Interviewer: The target is a CENP-V/GFA domain-containing protein from Bdelloidea: MAASTISGKCLCGQISVSVPQDAFNKTENVGICYCINCRQSGGCLASYNLYLSEEDVKIEGQPKLYQDPNTDSGTTVERAFCNNCGSPVYGRNPKFIGLIAVRLGLFNPLPKPGMALYCKNRPDWNKGTIDGVQEHEAMPEFTEDLKKWLQEKGVVI

The starting minibinder is: GDGDDEDDEEEREEIKKAIKRIQVELPFLNRMLETNKRRQRRVKKQIKKSDNGEDKEEYKKKLRKLRRQYRKLKKEHDTLEAILEALREMLQ

In silico complex, binder last:
């Protein structure tokens, strides 16, 4: 079977984004992020993202870029949006070298998410869960604390 | 137990939380490693095609940078896998 792509467009149509269909179909690539900056940048409860190699994404048109320095990850996140209609297009966090988070609101139909991040920021009144989604309070900062804890328990790493 | 092991129940929940944290991070590390390998293959082809020594050396510099990044990511990945295995054994 030949590899195929799926495309999404911003509200006004000036920006289009194309991604591989097989990446789009994998729930492990699809996530919901409840970080506050995603809420603010999208004007919504959370961002809804396809995470994949930036080299597999084709963007037509000229999104405007905002360099967001005050993120929960401690890094400056590049946020792309359409300057004409405001549609969020992607986020790029340099901590995830070579990866991009494409905003899935540009697409139809929508793929099922496999994960939700920064769930500690989810409002108390929004307690519903999505079937099969792994929920995480945040992205953990660090391996060294876990390694040290295991060493204190006598486990050799 | 017989209901006096509240500390053991807390420890088990912390272990389960740690496992879930790692399960989110490993797929991202895998995608970053895969992307890096593809970039290395592309740069190696450009080195082979180059007939200008200055361009060739620039591509070799890029390849060295990609290899350093790969080693760092691989070390993180392998460490998290070892931690995951240890945590799962503690839940037995």
């Amino acid at each position: 079977m030949a590899a195929s792509t799926i495309s999404g467009k911003c509200l006004c149509g000036q920006i289009s984004v194309s991604v591989p269909q097989d990446a789009f179909n994998k729930t492990e690539n699809v996530g919901i992020c409840y970080c506050i900056n995603c809420r603010q940048s999208g004007g919504c409860l959370a961002s809804y993202n396809l995470y994949l190699s930036e080299e597999d994404v084709k963007i037509e048109g000229q999104p405007k870029l905002y360099q967001d320095p005050n993120t929960d990850s401690g890094t400056t996140v590049e946020r792309a949006f359409c300057n004409n209609c405001g549609s969020p297009v992607y986020g790029r966090n340099p901590k995830f070298i070579g990866l991009i988070a494409v905003r899935l609101g540009l697409f139809n139909p929508l793929p099922k998410p496999g994960m939700a991040l920064y769930c500690k920021n989810r409002p108390d009144w929004n307690k519903g869960t999505i079937d099969g989604v792994q929920e995480h309070e945040a992205m953990p900062e660090f391996t060294e604390d876990l390694k040290k804890w295991l060493q204190e328990k006598g486990v050799v790493i | 137990g017989d209901g006096d092991d509240e500390d053991d129940e807390e420890e088990r929940e912390e272990i389960k939380k740690a496992i879930k944290r790692i399960q989110v991070e490993l797929p991202f590390l895998n995608r970053m490693l895969e992307t890096n390998k593809r970039r290395q293959r592309r740069v190696k082809k450009q080195i082979k095609k180059s007939d200008n020594g200055e361009d060739k050396e620039e591509y070799k510099k890029k390849l060295r940078k990609l290899r350093r990044q790969y080693r760092k990511l691989k070390k993180e990945h392998d460490t998290l896998e070892a931690i995951l295995e240890a945590l799962r054994e503690m839940l037995q």

Where do they meet?

Designer: The binder's first helix runs from target Trp149, past His136 and a hydrophobic patch around Tyr51, Phe96 and Leu99, to acidic Glu54, Glu55 and Asp56. Its second helix lies against target Leu146 and Leu150. All structures and outcomes here are computed predictions about the interface, not measurements.

Interviewer: Binder Leu80 rests on target Thr143. Does a variant with isoleucine in its place retain, exceed or fall short of the starting binding?

Designer: It retains it, by prediction, and is not kept. Ile80 has no steady partner, suggesting the Thr143 contact matters little.

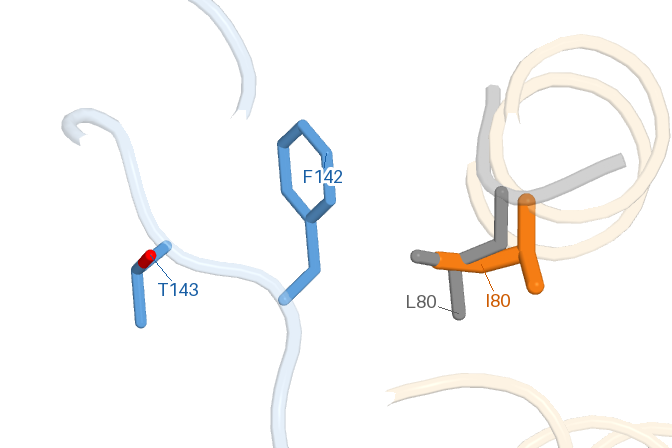
Isoleucine in place of Leu80 near target Phe142 and Thr143, with the old side chain gray, the new orange and target residues blue. Dashes in these pictures mark polar contacts in a single prediction; a bond that most other predictions lack is treated as absent in the text.

Interviewer: How would binding shift with threonine in place of Val24 and methionine in place of Arg31? The valine touches target His136; the arginine, Asn29, Tyr51 and Leu99.

Designer: It is predicted to weaken sharply. No reliable pose emerges, so contacts cannot explain why.

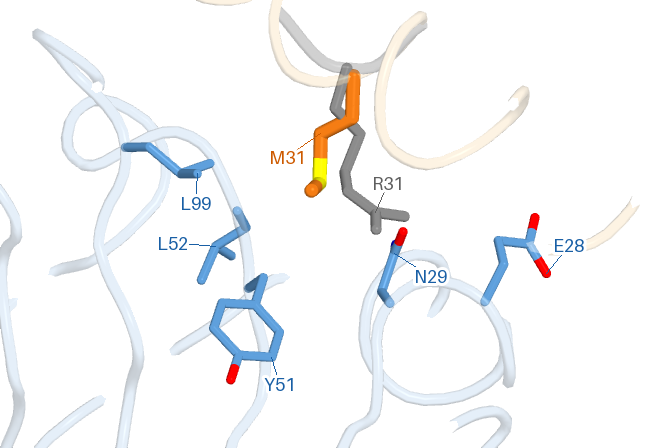
Methionine in place of Arg31, near target Asn29, Tyr51 and Leu99.

Interviewer: Binder Lys20 and Gln69 graze target His136 and Ile97, respectively. With serine in place of Lys20, tryptophan in place of Arg31 and glutamate in place of Gln69, is the complex more or less stable?

Designer: Far less stable, as modelled. The binder's placement is uncertain, and no single substitution can be blamed.

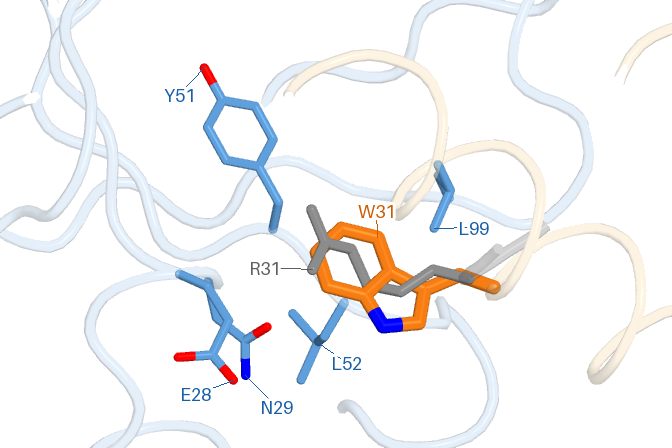
Tryptophan in place of Arg31, near target Asn29, Tyr51 and Leu99.

Interviewer: What do you anticipate from valine in place of Ala18, which brushes target Leu146?

Designer: A predicted improvement, making this the working design. Val18 packs against target Trp149, and binder Glu14 gains contacts with Trp149 and Lys153. The larger hydrophobic group probably fills space beside the tryptophan ring.

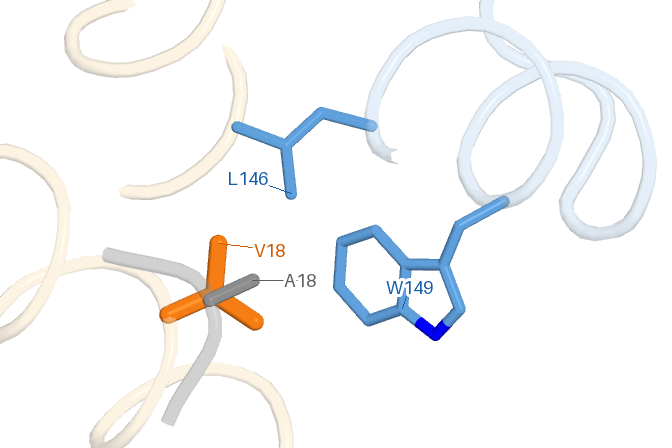
Valine in place of Ala18, near target Leu146 and Trp149.

Interviewer: How's binding affected by glutamine in place of both Arg31 and Ala86? The arginine hydrogen-bonds to target Glu28 and Asn29; the alanine skims Val155 and Ile157.

Designer: It isn't, really, in the prediction, so neither stays. Gln31 bonds to target Asn29 and the Tyr51 backbone, and Gln86 to the Val156 backbone. Hydrogen bonds lost elsewhere may offset these.

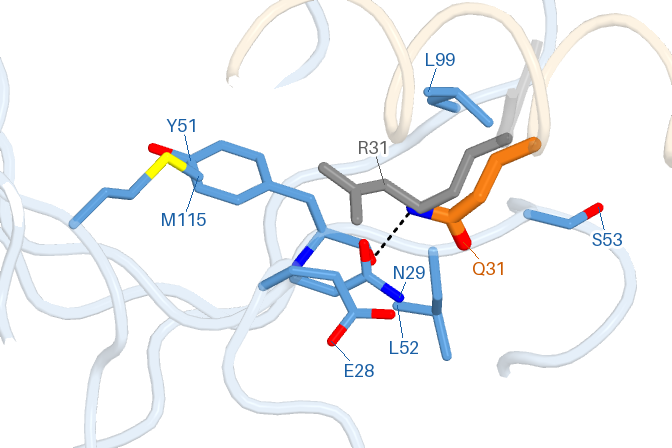
Glutamine in place of Arg31, near target Asn29, Tyr51 and Leu99.

Interviewer: Binder Glu25 hydrogen-bonds to target His136 and Glu141, while Ile83 touches target Leu146, Leu150 and Ile157. With leucine in place of Glu25 and methionine in place of Ile83, does binding match, exceed or trail the working design's?

Designer: It is predicted to match it, and neither is kept. Leu25 touches only target Pro140, while Met83 adds Phe142, so extra packing may balance lost hydrogen bonds.

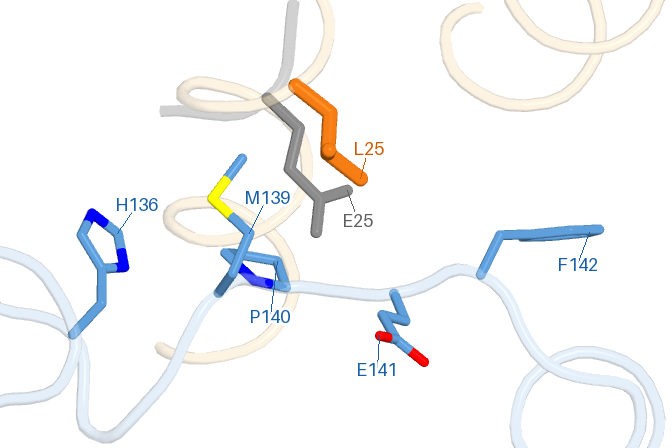
Leucine in place of Glu25, near target His136 and Pro140.

Interviewer: How would binding shift with aspartate in place of Arg21, threonine in place of Val24 and tyrosine in place of Glu25? All three originals touch target His136, and the arginine also pairs with Asp145.

Designer: It is expected to strengthen, and all three join the working design. Asp21 and Thr24 hydrogen-bond to target His136, while Tyr25 lies against Phe96, Met139 and Pro140. Short polar groups plausibly satisfy the histidine while the ring covers hydrophobic surface, though the credit belongs to the set.

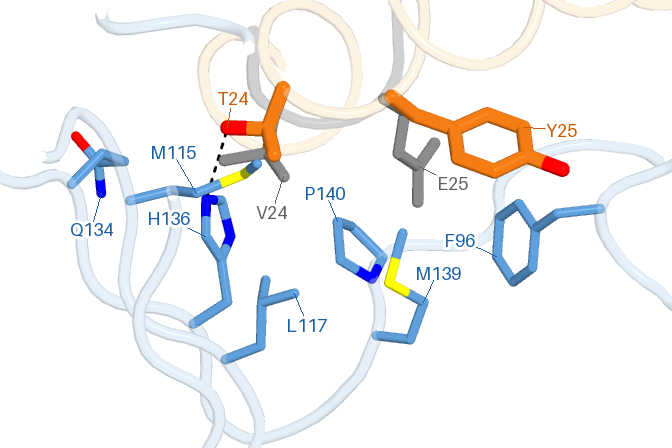
Tyrosine in place of Glu25 and threonine in place of Val24, near target Phe96, His136 and Pro140.

Interviewer: With alanine in place of Asp5, which has no steady target partner, is the complex more or less stable?

Designer: About equally stable, as computed. Alanine finds no partner either, probably being too far away, and is dropped.

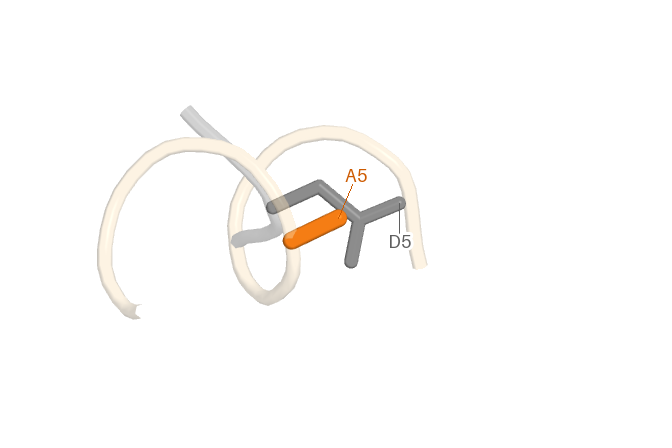
Alanine in place of Asp5, with no target residue close enough to draw.

Interviewer: What do you anticipate from histidine in place of both Lys20 and Thr35, plus lysine in place of Arg39? Currently, Lys20 touches target Gln134, Thr35 bonds to Ser53, and Arg39 pairs with Glu54 and Glu55.

Designer: A steep predicted decline. His35 keeps the Ser53 bond, but His20 and Lys39 hardly reach the target. The lost salt bridges may contribute, though that substitution isn't isolated.

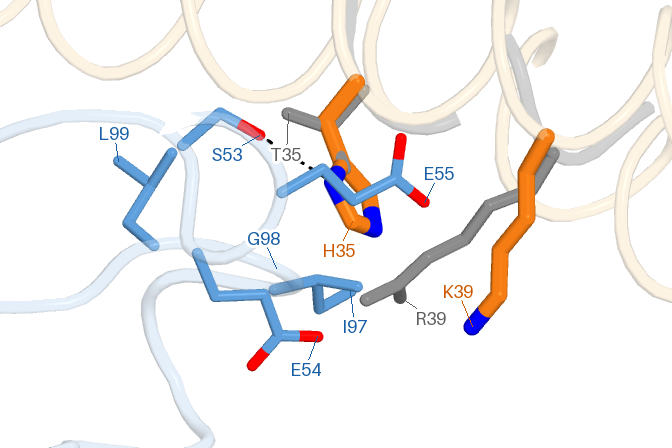
Histidine in place of Thr35 and lysine in place of Arg39, near target Ser53, Glu54 and Glu55.

Interviewer: How's binding affected by glutamine alone in place of Ala86, which grazes target Val155?

Designer: Hardly at all, by prediction, so alanine stays. Gln86 bonds to the target's Val156 backbone, but binder Leu87 loses target Trp149, perhaps cancelling the gain.

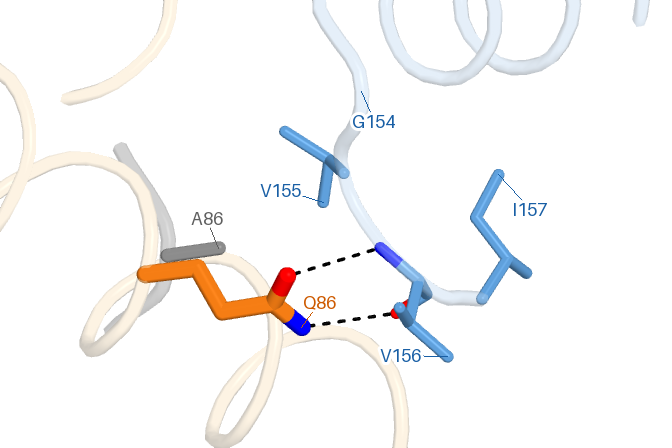
Glutamine in place of Ala86, near target Val155 and Val156.

Interviewer: Combine that substitution with arginine in place of Lys20, which touches target Gln134. Does this variant retain, exceed or fall short of the working design's binding?

Designer: It retains it, as modelled, and is set aside. Both new residues form hydrogen bonds, possibly offset by binder Ile15 and Leu87 losing target Trp149.

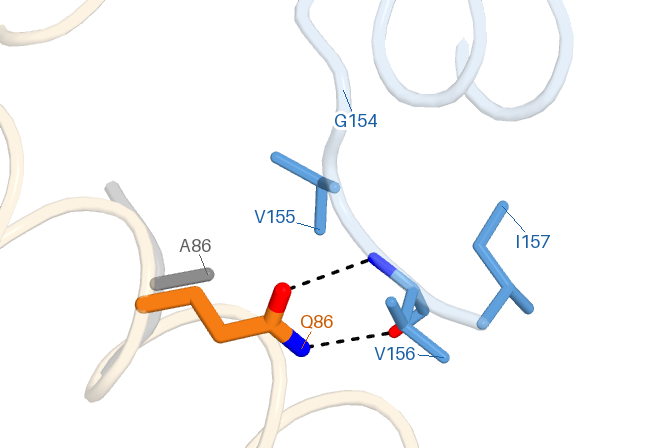
Glutamine in place of Ala86, beside target Val155, Val156 and Ile157.

Interviewer: How would binding shift with only arginine in place of Lys20, beside target Gln134?

Designer: No shift is predicted, so lysine stays. Arginine rests on the same residue, suggesting either long, positive side chain serves.

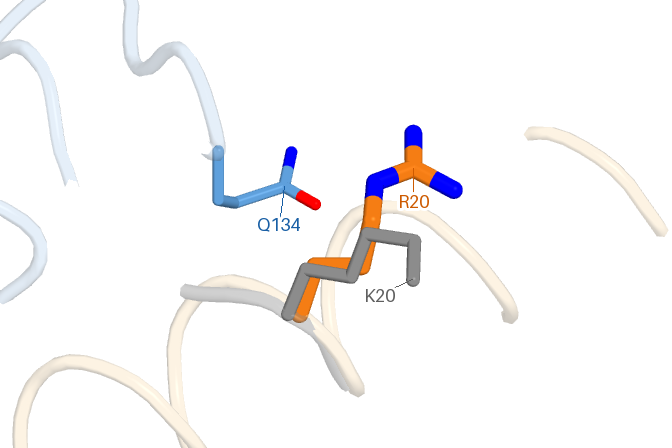
Arginine in place of Lys20, near target Gln134.

Interviewer: Binder Tyr25 covers target Phe96, Met139 and Pro140. With histidine in its place, is the complex more or less stable?

Designer: Less stable, in the prediction. His25 touches target Phe142 instead, and binder Phe28 loses Met139. The smaller, more polar ring probably covers this patch less well.

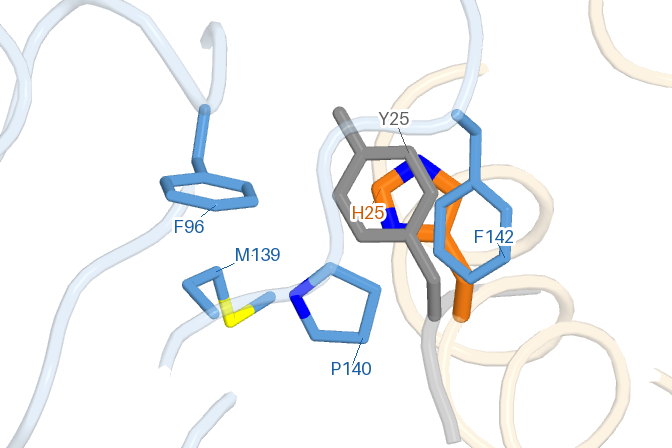
Histidine in place of Tyr25, near target Phe96, Met139, Pro140 and Phe142.

Interviewer: What do you anticipate from threonine in place of Glu14, leucine in place of Phe28 and tyrosine in place of Leu80?

Designer: Glu14 skims target Trp149 and Lys153; Phe28 nestles among target Tyr51, Phe96, Leu99, Met115 and Met139; Leu80 meets target Phe142. The prediction is a large decline. Thr14 packs against Trp149 and Tyr80 bonds to the Phe142 backbone, but Leu28 keeps only Phe96 and Leu99. Losing the ring is a plausible cause, though unproven.

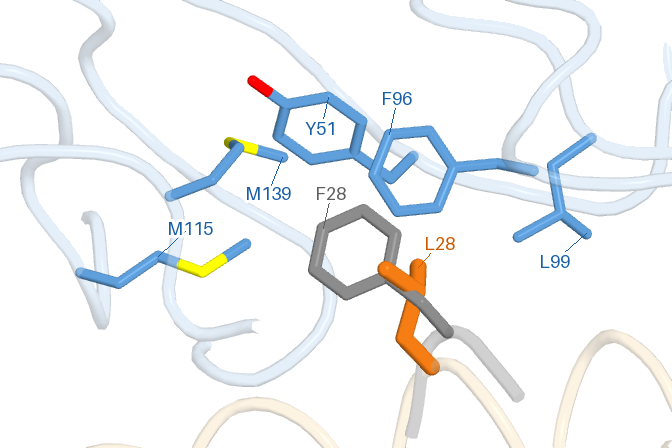
Leucine in place of Phe28, near target Tyr51, Phe96, Leu99, Met115 and Met139.

Interviewer: How's binding affected by arginine in place of Glu11, valine in place of Ile15 and leucine in place of Met32? The glutamate grazes target Lys153, the isoleucine touches Trp149, and the methionine meets Phe96, Ile97 and Leu99.

Designer: Very negatively, by prediction, with no dependable pose. Charge repulsion or poorer hydrophobic fit could contribute, but there are no contacts to check.

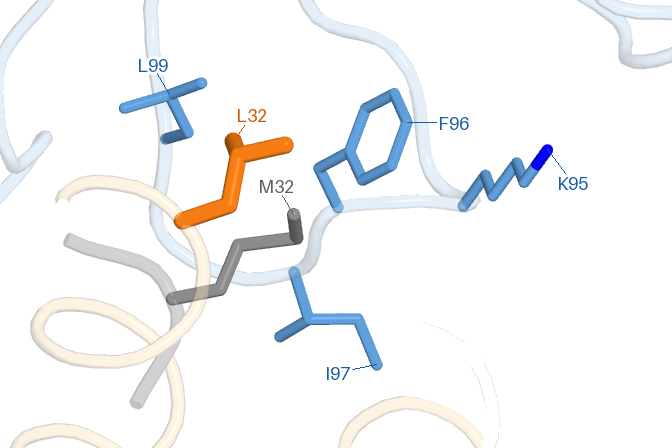
Leucine in place of Met32, near target Phe96, Ile97 and Leu99.

Interviewer: Take asparagine in place of Leu80, leucine in place of Ala82 and aspartate in place of Ile83. The originals meet target Phe142, Ile157 (faintly) and Leu150, respectively. Does binding match, exceed or fall short of the working design's?

Designer: It is predicted to fall far short, and the binder cannot be placed reliably. Polar groups facing hydrophobic surface may shed water without compensation.

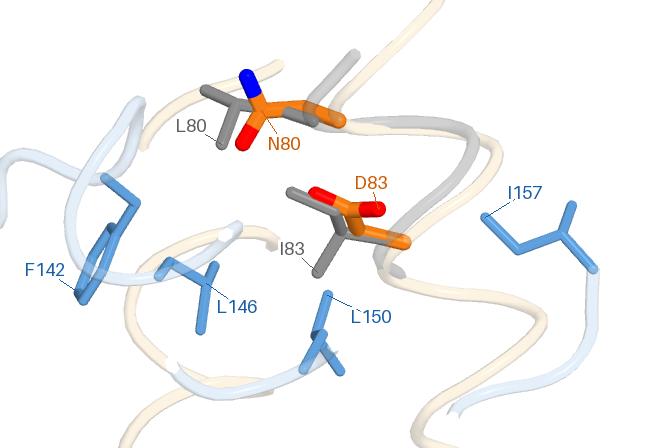
Aspartate in place of Ile83 and asparagine in place of Leu80, laid onto the earlier design's pose near target Phe142 and Leu150.

Interviewer: How would binding shift with alanine in place of Arg39 and methionine in place of Glu76? The arginine pairs with target Glu54 and Glu55; the glutamate lacks a steady partner.

Designer: It is expected to weaken greatly, leaving no trustworthy pose. Alanine cannot form those salt bridges, a likely factor, although methionine's effect can't be separated.

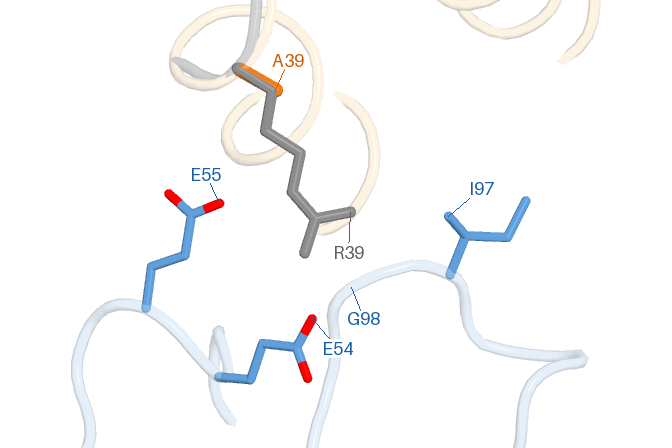
Alanine in place of Arg39, laid onto the earlier design's pose near target Glu54 and Glu55.

Interviewer: Binder Arg31 now touches only target Leu99, and Ile83 only Leu150. With methionine in place of Arg31 and alanine in place of Ile83, is the complex more or less stable?

Designer: More stable, as computed, and both are kept. Met31 packs against target Asn29, Tyr51, Leu52 and Leu99, while Ala83 still reaches Leu150. A flexible, uncharged chain plausibly suits that patch. Yet Met31 with Thr24 fares far worse in the starting design, so the surrounding residues seem to matter.

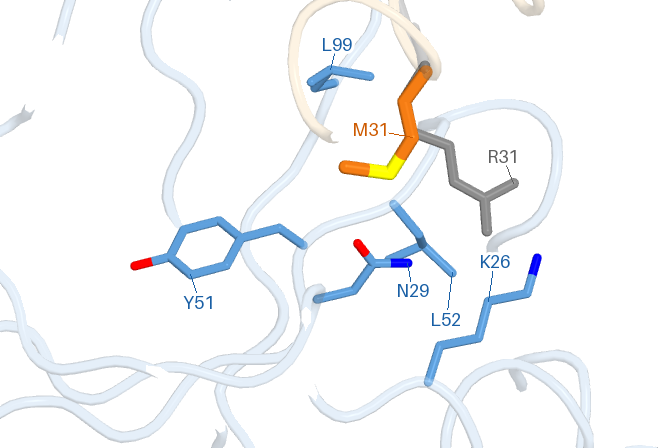
Methionine in place of Arg31, near target Asn29, Tyr51, Leu52 and Leu99.

Interviewer: Which design comes out best overall?

Designer: That one, carrying Val18, Asp21, Thr24, Tyr25, Met31 and Ala83. Its predicted binding is far better than the start's, with a confidently modelled interface: GDGDDEDDEEEREEIKKVIKDIQTYLPFLNMMLETNKRRQRRVKKQIKKSDNGEDKEEYKKKLRKLRRQYRKLKKEHDTLEAALEALREMLQ

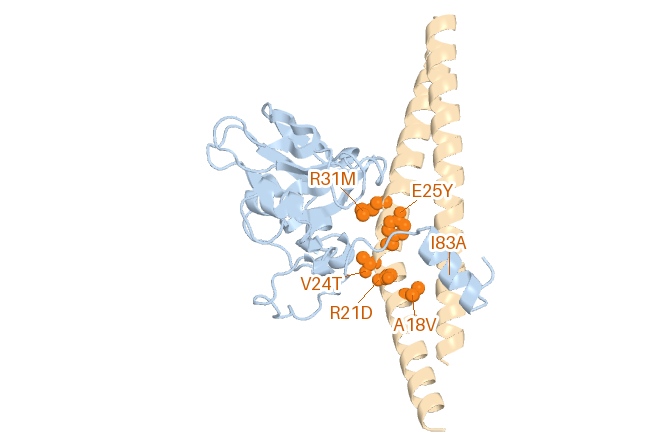
The final complex, with the target pale blue, the binder pale orange and side chains that differ from the start as orange spheres.

Interviewer: What does this target want from a binder?

Designer: The predictions favor a hydrophobic center: large aromatic rings at binder positions 25 and 28 and methionines at 31 and 32, covering target Tyr51, Phe96, Leu99 and Met139. Beside it, they favor short hydrogen-bonding side chains at 21 and 24 for target His136, and at 35 for Ser53.

At one end, binder arginines 38, 39 and 42 meet the target's acidic stretch. At the other, nonpolar residues at 15, 18, 80, 83 and 87 cover target Phe142, Trp149 and Leu150, while glutamates 11 and 14 pair with target Lys153.

The predictions disfavor histidine at 25 and, judging only from combined substitutions, shrinking Phe28, replacing Arg39 or putting small polar groups at 80 and 83. Extra hydrogen bonds from positions 20 and 86 bring no predicted gain.